How a Four-Helix Minibinder Meets Adenosylcobinamide Kinase

The residue to watch at this site is an aspartate on a loop of the target. It sits exposed, with a glutamate two positions further along, so any binder landing here has to deal with a patch of negative charge. The target is the bacterial enzyme adenosylcobinamide kinase, which takes part in making vitamin B12. The binder is a small protein of 69 residues. Everything described here, structures and outcomes alike, was computed with a prediction model rather than measured, and real binding may differ.

Target sequence: MGKLIYLTGPVRSGKSRRAVELGREWGDGVVFVATWRPLAGDAEMAERVRRHRAERPADWRVLEAPHAVGDALAAMRPAPSGVVMDCLTLWLSDRMELSDDAIVADWEAELARFRASPWPMVIVGNEVGWSLVPEHPALRRFRDLAGTLGQRTAAAADEAWLYVAGCPVRLK

Starting binder sequence: MSEVDREFVEELREIEPSMGDAMAEVVANSTERQIVSRRLGYLFANVIESEDQERRFFEALGRYLDRRQ

Structure prediction before any mutation:
């Protein structure tokens, strides 16, 4: 089965650039999974989507906000030569109406699909709230869920890396 | 856009102009609390550039969500 890599770290750590570099090693059939949908009239999100597209090879196929990522990848023809998913935090943000248990179960099901896949894959995550304790319950919930999903992802991955100030640290 | 929304957007602009601009779009298109929650990962991953900005953002957002009740 293909190698599963998890890249995590604080904001602006260089992890997304590293994910693209890994994808370049995986041949011409790389699929980029964009885990968010722009809202209508959302100029800043639209600009960030444009910036991300400019930072990756133009010939990579893109899956935008797929409901079931693993199933969508498995259905692609030709099959991916590798997959870059950026990012787990945005995947979570789009699902905050679900219960905590449903979110975790859905992500673990996706991880199981990714581990069973024949292609290499990198997932980008974020280390949320290292320097703060949010007051609002919804923000605390977000931080806690992001932490839980990160733990599940790192446990499932063959390699996990922490990026700080553009510098990698091997976690497993 | 309510006064609470405008105060929040301006507070974010003082932290980082692009942060305030991003949230102005969200509040204008209102299903406000749900949309703000969904934008959190985006802002965290793409707009916040330091631990100080992260702290100030979460503090401002927490106050805003309380006032939006």
């Amino acid at each position: 089965m293909g190698k599963l890599i998890y890249l995590t770290g604080p904001v602006r750590s260089g992890k997304s650039r590293r994910a693209v570099e890994l994808g370049r090693e995986w041949g011409d059939g790389v699929v980029f999974v964009a885990t968010w949908r722009p809202l209508a009239g959302d100029a800043e999100m639209a600009e960030r989507v444009r910036r991300h597209r400019a930072e990756r090879p133009a010939d990579w196929r893109v899956l935008e906000a797929p409901h079931a990522v693993g199933d969508a990848l498995a259905a692609m023809r030709p099959a991916p030569s590798g997959v870059v998913m950026d990012c787990l935090t945005l995947w979570l943000s789009d699902r905050m109406e679900l219960s905590d248990d449903a979110i975790v179960a859905d992500w673990e099901a996706e991880l199981a699909r990714f581990r069973a896949s024949p292609w290499p894959m990198v997932i980008v995550g974020n280390e949320v709230g290292w320097s703060l304790v949010p007051e609002h319950p919804a923000l605390r919930r977000f931080r806690d869920l992001a932490g839980t999903l990160g733990q599940r992802t790192a446990a499932a991955a063959d390699e996990a890396w922490l990026y700080v100030a553009g510098c990698p640290v091997r976690l497993k | 856009m309510s006064e609470v929304d405008r105060e929040f957007v301006e507070e974010l602009r003082e932290i980082e102009p692009s942060m305030g601009d991003a949230m102005a779009e969200v509040v204008a298109n209102s299903t406000e609390r749900q949309i703000v929650s969904r934008r959190l990962g985006y802002l965290f991953a793409n707009v916040i550039e330091s631990e100080d900005q992260e702290r100030r953002f979460f503090e401002a957002l927490g106050r805003y969500l309380d006032r939006r009740q």

That aspartate is the target's D42, and the glutamate is E44. In the starting design, binder residue R39 on helix 3 formed a salt bridge with D42. Nearby, Y42 rested on the target's M45. Further along, L40, F58, L61 and L65 of the binder covered a greasy patch built around the target's L139 and F142. Each step below was compared with the running best.

The first step was a single mutation, A22S, on helix 2 of the binder. A22 had no steady contact with the target. Here A22S was predicted to raise binding by a large margin, and it became the running best. S22 came only lightly against the target's E44, while binder residue Y42 gained a hydrogen bond to E44. A small polar side chain probably suits this charged edge better than a methyl group does.

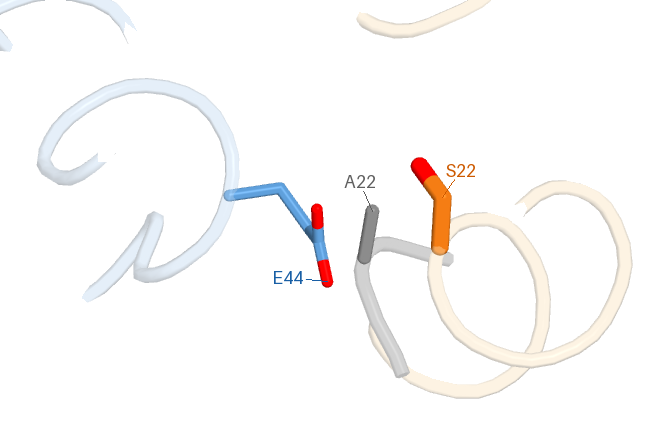
A22S in close-up, with the old side chain in gray, the new one in orange and the target's E44 in blue. These views use one predicted model apiece and draw its polar contacts as dashes; some don't hold up in repeat predictions, and the text doesn't count them.

The second step was R38K, on helix 3. R38 lay against the target's L39 and formed a salt bridge with D42. Where R38K was made, the binder's predicted affinity slipped, and the running best stayed as it was. K38 still lay against L39, but its salt bridge with D42 was gone. Losing that charge pairing is the likely reason.

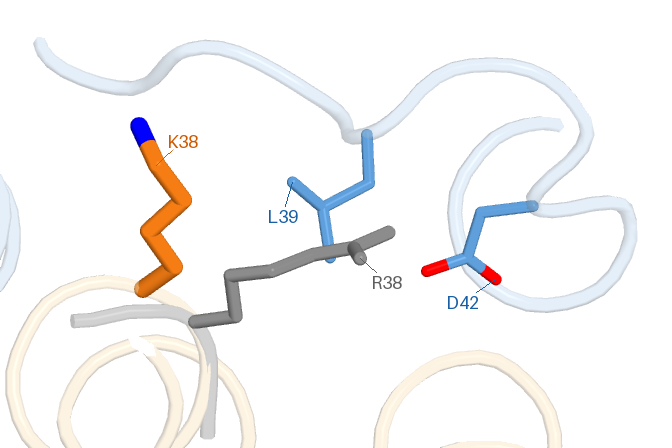
R38K in close-up, with the target's L39 and D42.

The third step combined three mutations: E25A, R38K again, and V47F. E25 had sat close to D42 and E44, like charge facing like charge. R38 had its contacts with L39 and D42, and V47 only grazed V11 and R12. The binder was changed by all three together, and what followed for predicted binding was a large enhancement. The trio was carried forward. A25 was now lightly against E44, K38 formed a salt bridge with the target's D94, and F47 lay against R48. Removing a repelling charge may have helped, though the three effects cannot be separated.

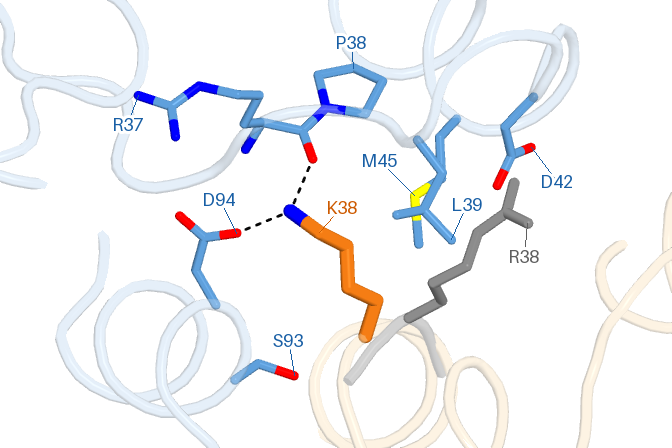
R38K in close-up, made alongside E25A and V47F, with the target's R37, P38, L39, D42, M45, S93 and D94.

The fourth step was S37N, Y42F and F47I, all on helix 3. The backbone of S37 hydrogen-bonded to the target's S93, and its side chain met M96. Y42 touched W36, E44, M45 and R48, with hydrogen bonds to E44 and R48. F47 lay against R48. Of the two, the running best and this variant, the better predicted binder was the running best, by far. N37 picked up a hydrogen bond to E97, and I47 stayed on R48, but F42 kept only M45 and R48. Phenylalanine lacks tyrosine's hydroxyl, which probably explains the lost hydrogen bonds, if not the whole decline.

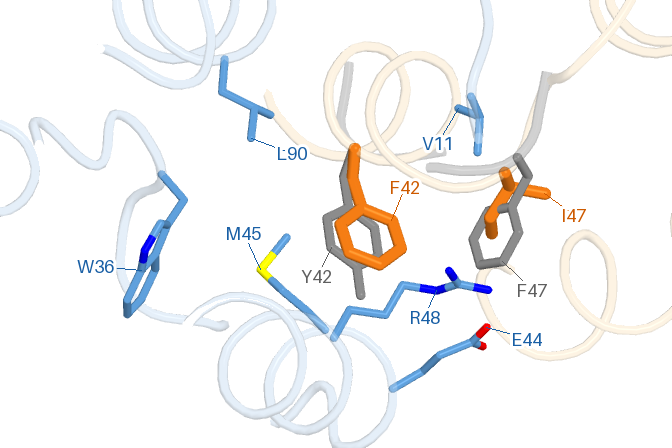
Y42F and F47I in close-up, with the target's V11, W36, E44, M45, R48 and L90.

The fifth step was S37A, E51H and G62S. S37 had the contacts just described, E51 on helix 4 lay against the target's W130 and S131, and G62 had only slight contact with H136 and L139. The variant's predicted binding fell far short of the running best. A37 made only faint contact with S93 and M96, H51 left W130 and S131 for P10, and S62 met P134. Histidine's different shape and charge may not suit the place glutamate held, but the step does not isolate it.

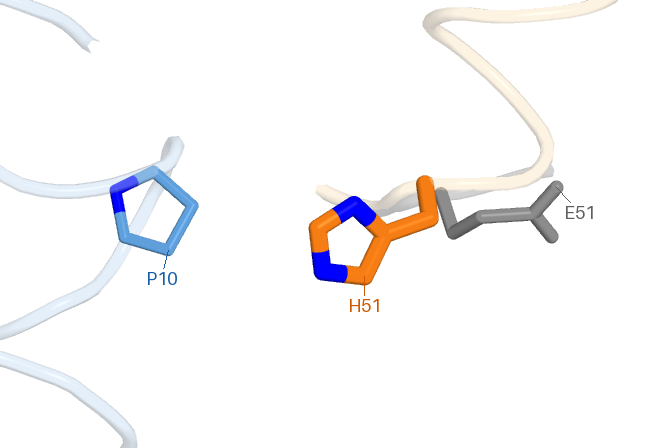
E51H in close-up, the old binder laid onto the new pose, with the target's P10.

The sixth step was F47D alone, replacing the aromatic ring that lay against R48. Here F47D was predicted to lower binding by a large margin, so the running best remained. D47 did form a salt bridge with R48, while Y42 lost its contacts with E44, and the backbone hydrogen bond between the binder's I48 and the target's V11 disappeared. The new charge pair evidently did not make up for the lost aromatic bulk, at least in the model.

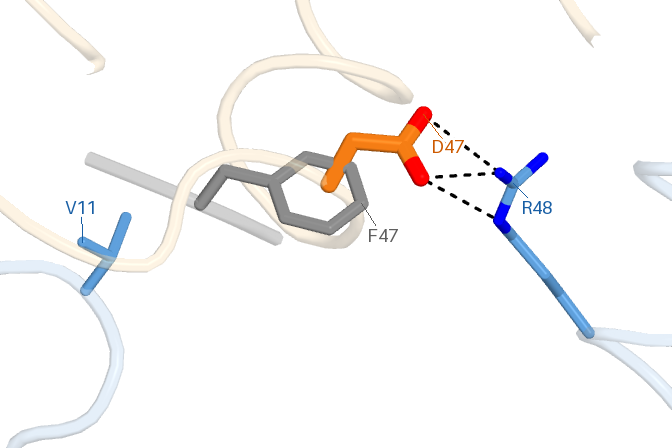
F47D in close-up, with the target's V11 and R48.

The seventh step was L40S, F47L and E54D. L40 covered L139 and F142, F47 lay on R48, and E54 on helix 4 made hydrogen bonds along G129, W130 and S131. Where these three were made, the predicted affinity slipped badly, and the running best held. The binder's pose shifted. S40 now hydrogen-bonded to S93 and to the backbone of T89, L47 still met R48, and D54 reached nothing steadily. Aspartate is shorter than glutamate, which may be why that contact vanished.

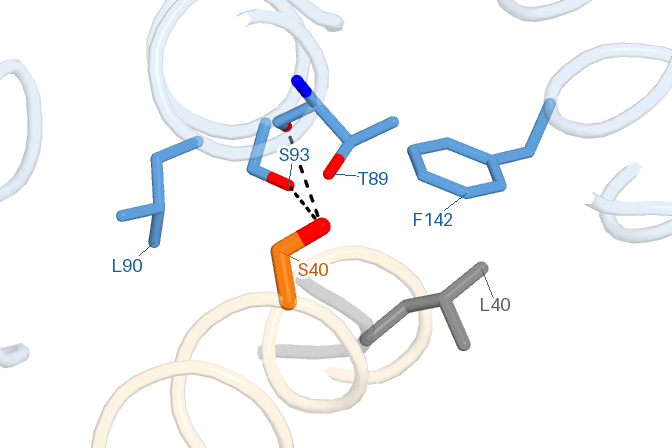
L40S in close-up, the old binder laid onto the new pose, with the target's T89, L90, S93 and F142.

The eighth step was V26H, F47W and L65M. V26 only skimmed D42, F47 lay on R48, and L65 rested on H136 and L139. The binder was changed by all three, and what followed for predicted binding was a severe impairment. The running best was kept. H26 gained a hydrogen bond to D42, W47 covered M45 and R48, and M65 kept its old partners. K38, however, lost its salt bridge with D94. The local contacts of the new residues do not explain the drop.

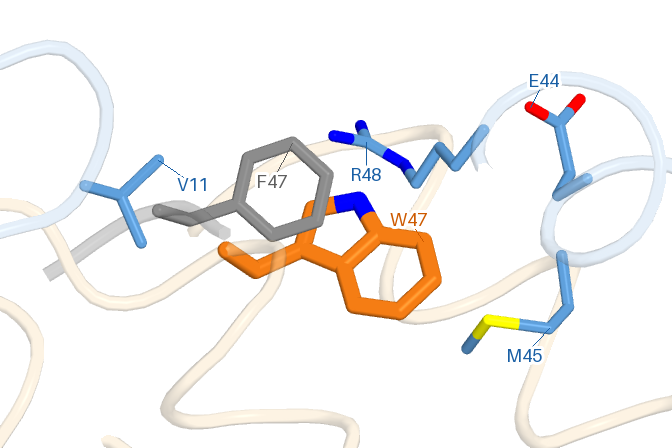
F47W in close-up, with the target's V11, E44, M45 and R48.

The ninth step was V36I, S37D and R39L. V36 touched the target's A138, S37 had its backbone bond to S93 and its contact with M96, and R39 made salt bridges with D42 and E44 while lying against M45. Of the two, the better predicted binder was again the running best, by a plain margin. The pose shifted, I36 only just met A138, and D37 kept both of its predecessor's contacts. L39 found no steady partner. An uncharged leucine cannot pair with the acids, which is a likely part of the loss.

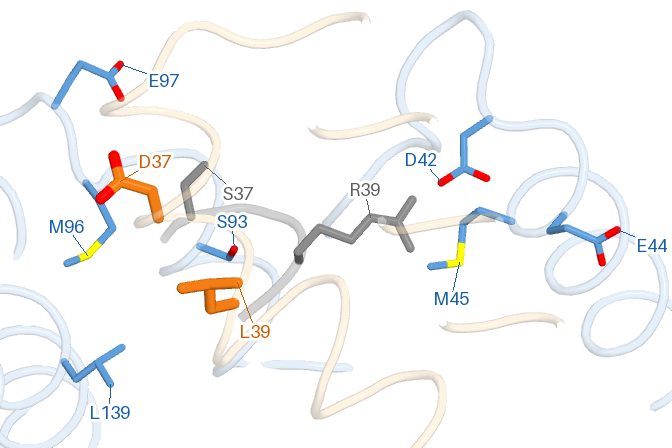
S37D and R39L in close-up, with the target's D42, E44, M45, S93, M96, E97 and L139.

The tenth step was S22R, A45V and L65Y. S22 hydrogen-bonded to E44, A45 sat against T89 and L90, and L65 rested on H136 and L139. The variant's predicted binding fell far below that of the running best, which stayed in place. The model gave no reliable placement for this variant, so its new contacts cannot be read. All three side chains were larger than those they replaced, and crowding is one possibility.

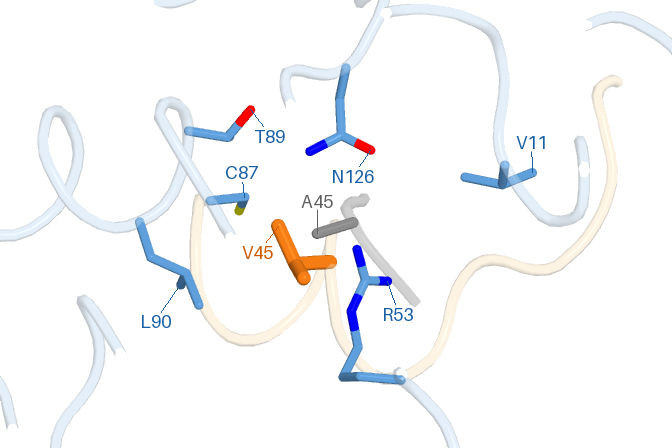
A45V in close-up, with the target's V11, R53, C87, T89, L90 and N126.

The eleventh step was R39V, G41Y and N46D. R39 held D42 and E44, G41 made slight contact with T89, L90, S93 and F142, and N46 lay against R48. Here the three mutations were predicted to lower binding greatly, and nothing was carried forward. The pose shifted. V39 had no steady contact, Y41 spread over W36, M45, V49 and L90, and D46 moved to R12. A large ring in glycine's place may have forced the shift, though the loss of R39's charge is tangled up with it.

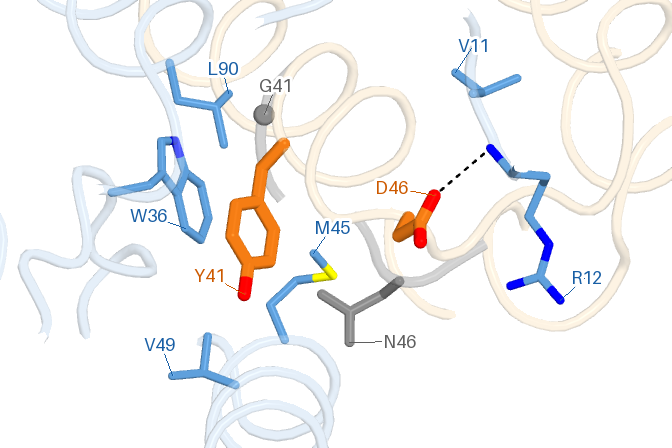
G41Y and N46D in close-up, the old binder laid onto the new pose, with the target's V11, R12, W36, M45, V49 and L90.

The twelfth step was V26P, L40M and E51D. V26 only skimmed D42, L40 covered L139 and F142, and E51 lay on W130 and S131. Where these were made, the predicted affinity slipped a long way, leaving the running best unchanged. P26 touched nothing steadily, M40 kept both of leucine's partners, and D51 had only a weak brush with S131. The shorter acid probably could not cover W130 as glutamate had.

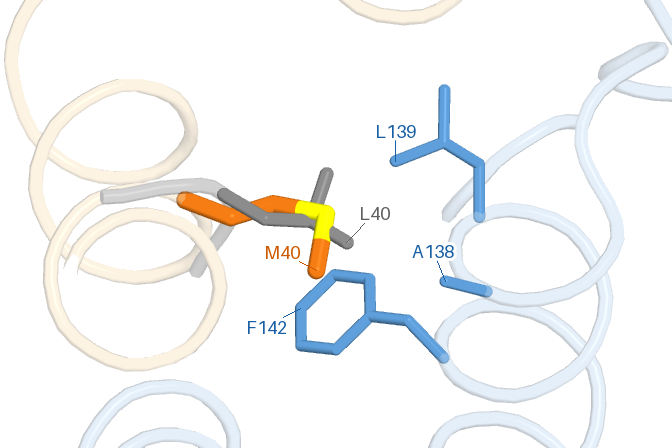
L40M in close-up, with the target's A138, L139 and F142.

The thirteenth step was K38Q, F58Q and L61A. K38 lay on L39 and paired with D94, F58 covered P134, L139 and F142, and L61 rested on L139. The binder was changed by all three, and the predicted consequence was a large impairment, so the running best stood. The pose shifted. Q38 hydrogen-bonded to D94, Q58 bonded to the backbone of L132 but lost F142, and A61 still met L139. Trading greasy bulk for polar or smaller groups probably weakened this patch.

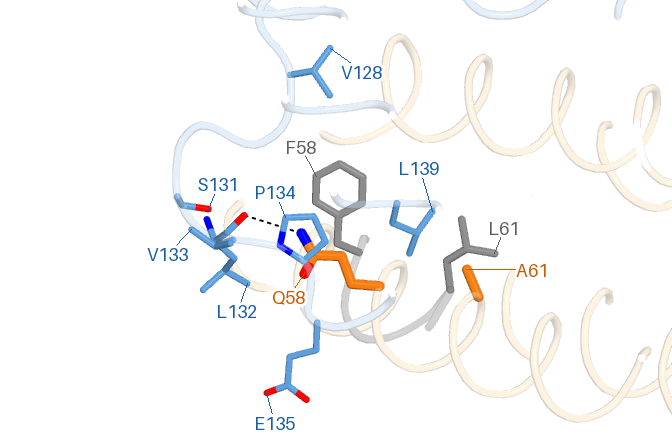
F58Q and L61A in close-up, with the target's V128, S131, L132, V133, P134, E135 and L139.

The fourteenth step was K38L alone, replacing the lysine that lay on L39 and paired with D94. Of the two, the better predicted binder was the running best, by a wide margin. The pose shifted, and L38 had no steady contact with the target. Leucine cannot form the salt bridge, which is the simplest reading.

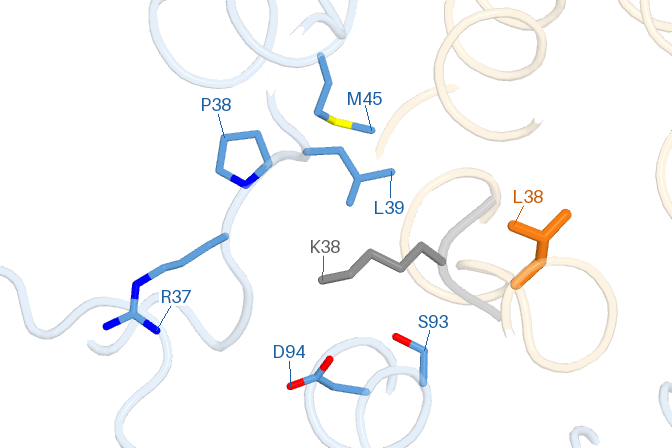
K38L in close-up, with the target's R37, P38, L39, M45, S93 and D94.

The fifteenth step was E16D, N29S and R55Y. E16 and N29 had no steady contact, and R55 on helix 4 only grazed S131. The variant's predicted binding outperformed the running best by a plain margin, and all three mutations were carried forward. Y55 now lay against L132, D16 came lightly near R12, and S29 still touched nothing. S22 moved its hydrogen bond from E44 to D42. Tyrosine's ring may suit the greasy L132 better than arginine did, but the gain belongs to the set.

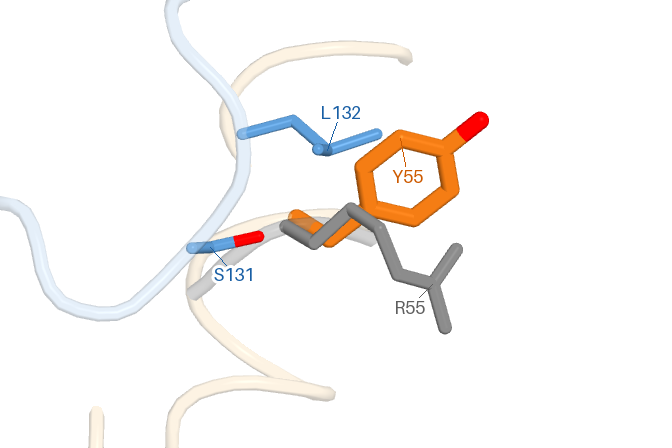
R55Y in close-up, with the target's S131 and L132.

That variant was the overall best, predicted to bind far better than the starting design.

Final binder sequence: MSEVDREFVEELREIDPSMGDSMAAVVASSTERQIVSKRLGYLFANFIESEDQEYRFFEALGRYLDRRQ

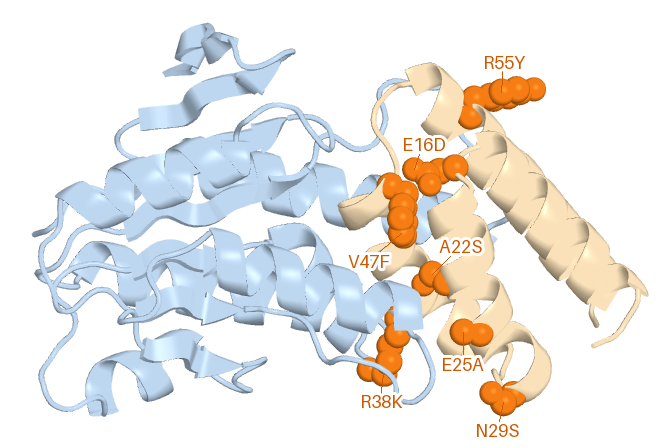
The whole final complex, with the target in pale blue, the binder in pale orange and the side chains that differ from the start shown as orange spheres.

So what does this target want from a binder? Along its acidic edge, the predictions favor positive charge at binder positions 38 and 39, facing D94 and D42. Lysine at 38 lost to arginine when tried alone early on, then appeared in a winning set; replacing it with leucine alone was costly. At 39, both uncharged replacements came in losing sets. A small polar serine at 22 is favored, and a small neutral alanine at 25 looks better than an acid, though that change had company.

Beside R48, phenylalanine at 47 is favored. Aspartate failed there alone, while isoleucine, leucine and tryptophan failed in company. Tyrosine at 42 and serine at 37 are best kept, with the same caution about combined mutations. Over L139 and F142, the predictions favor greasy side chains at 40, 58, 61 and 65. Along the loop from G129 to L132, they favor full-length glutamates at 51 and 54 and tyrosine at 55. What to avoid, as far as the model can tell, is acid facing D42 and E44, lost charge at 38 and 39, and bulk at the tight positions 41 and 45, where the evidence comes only from combined steps.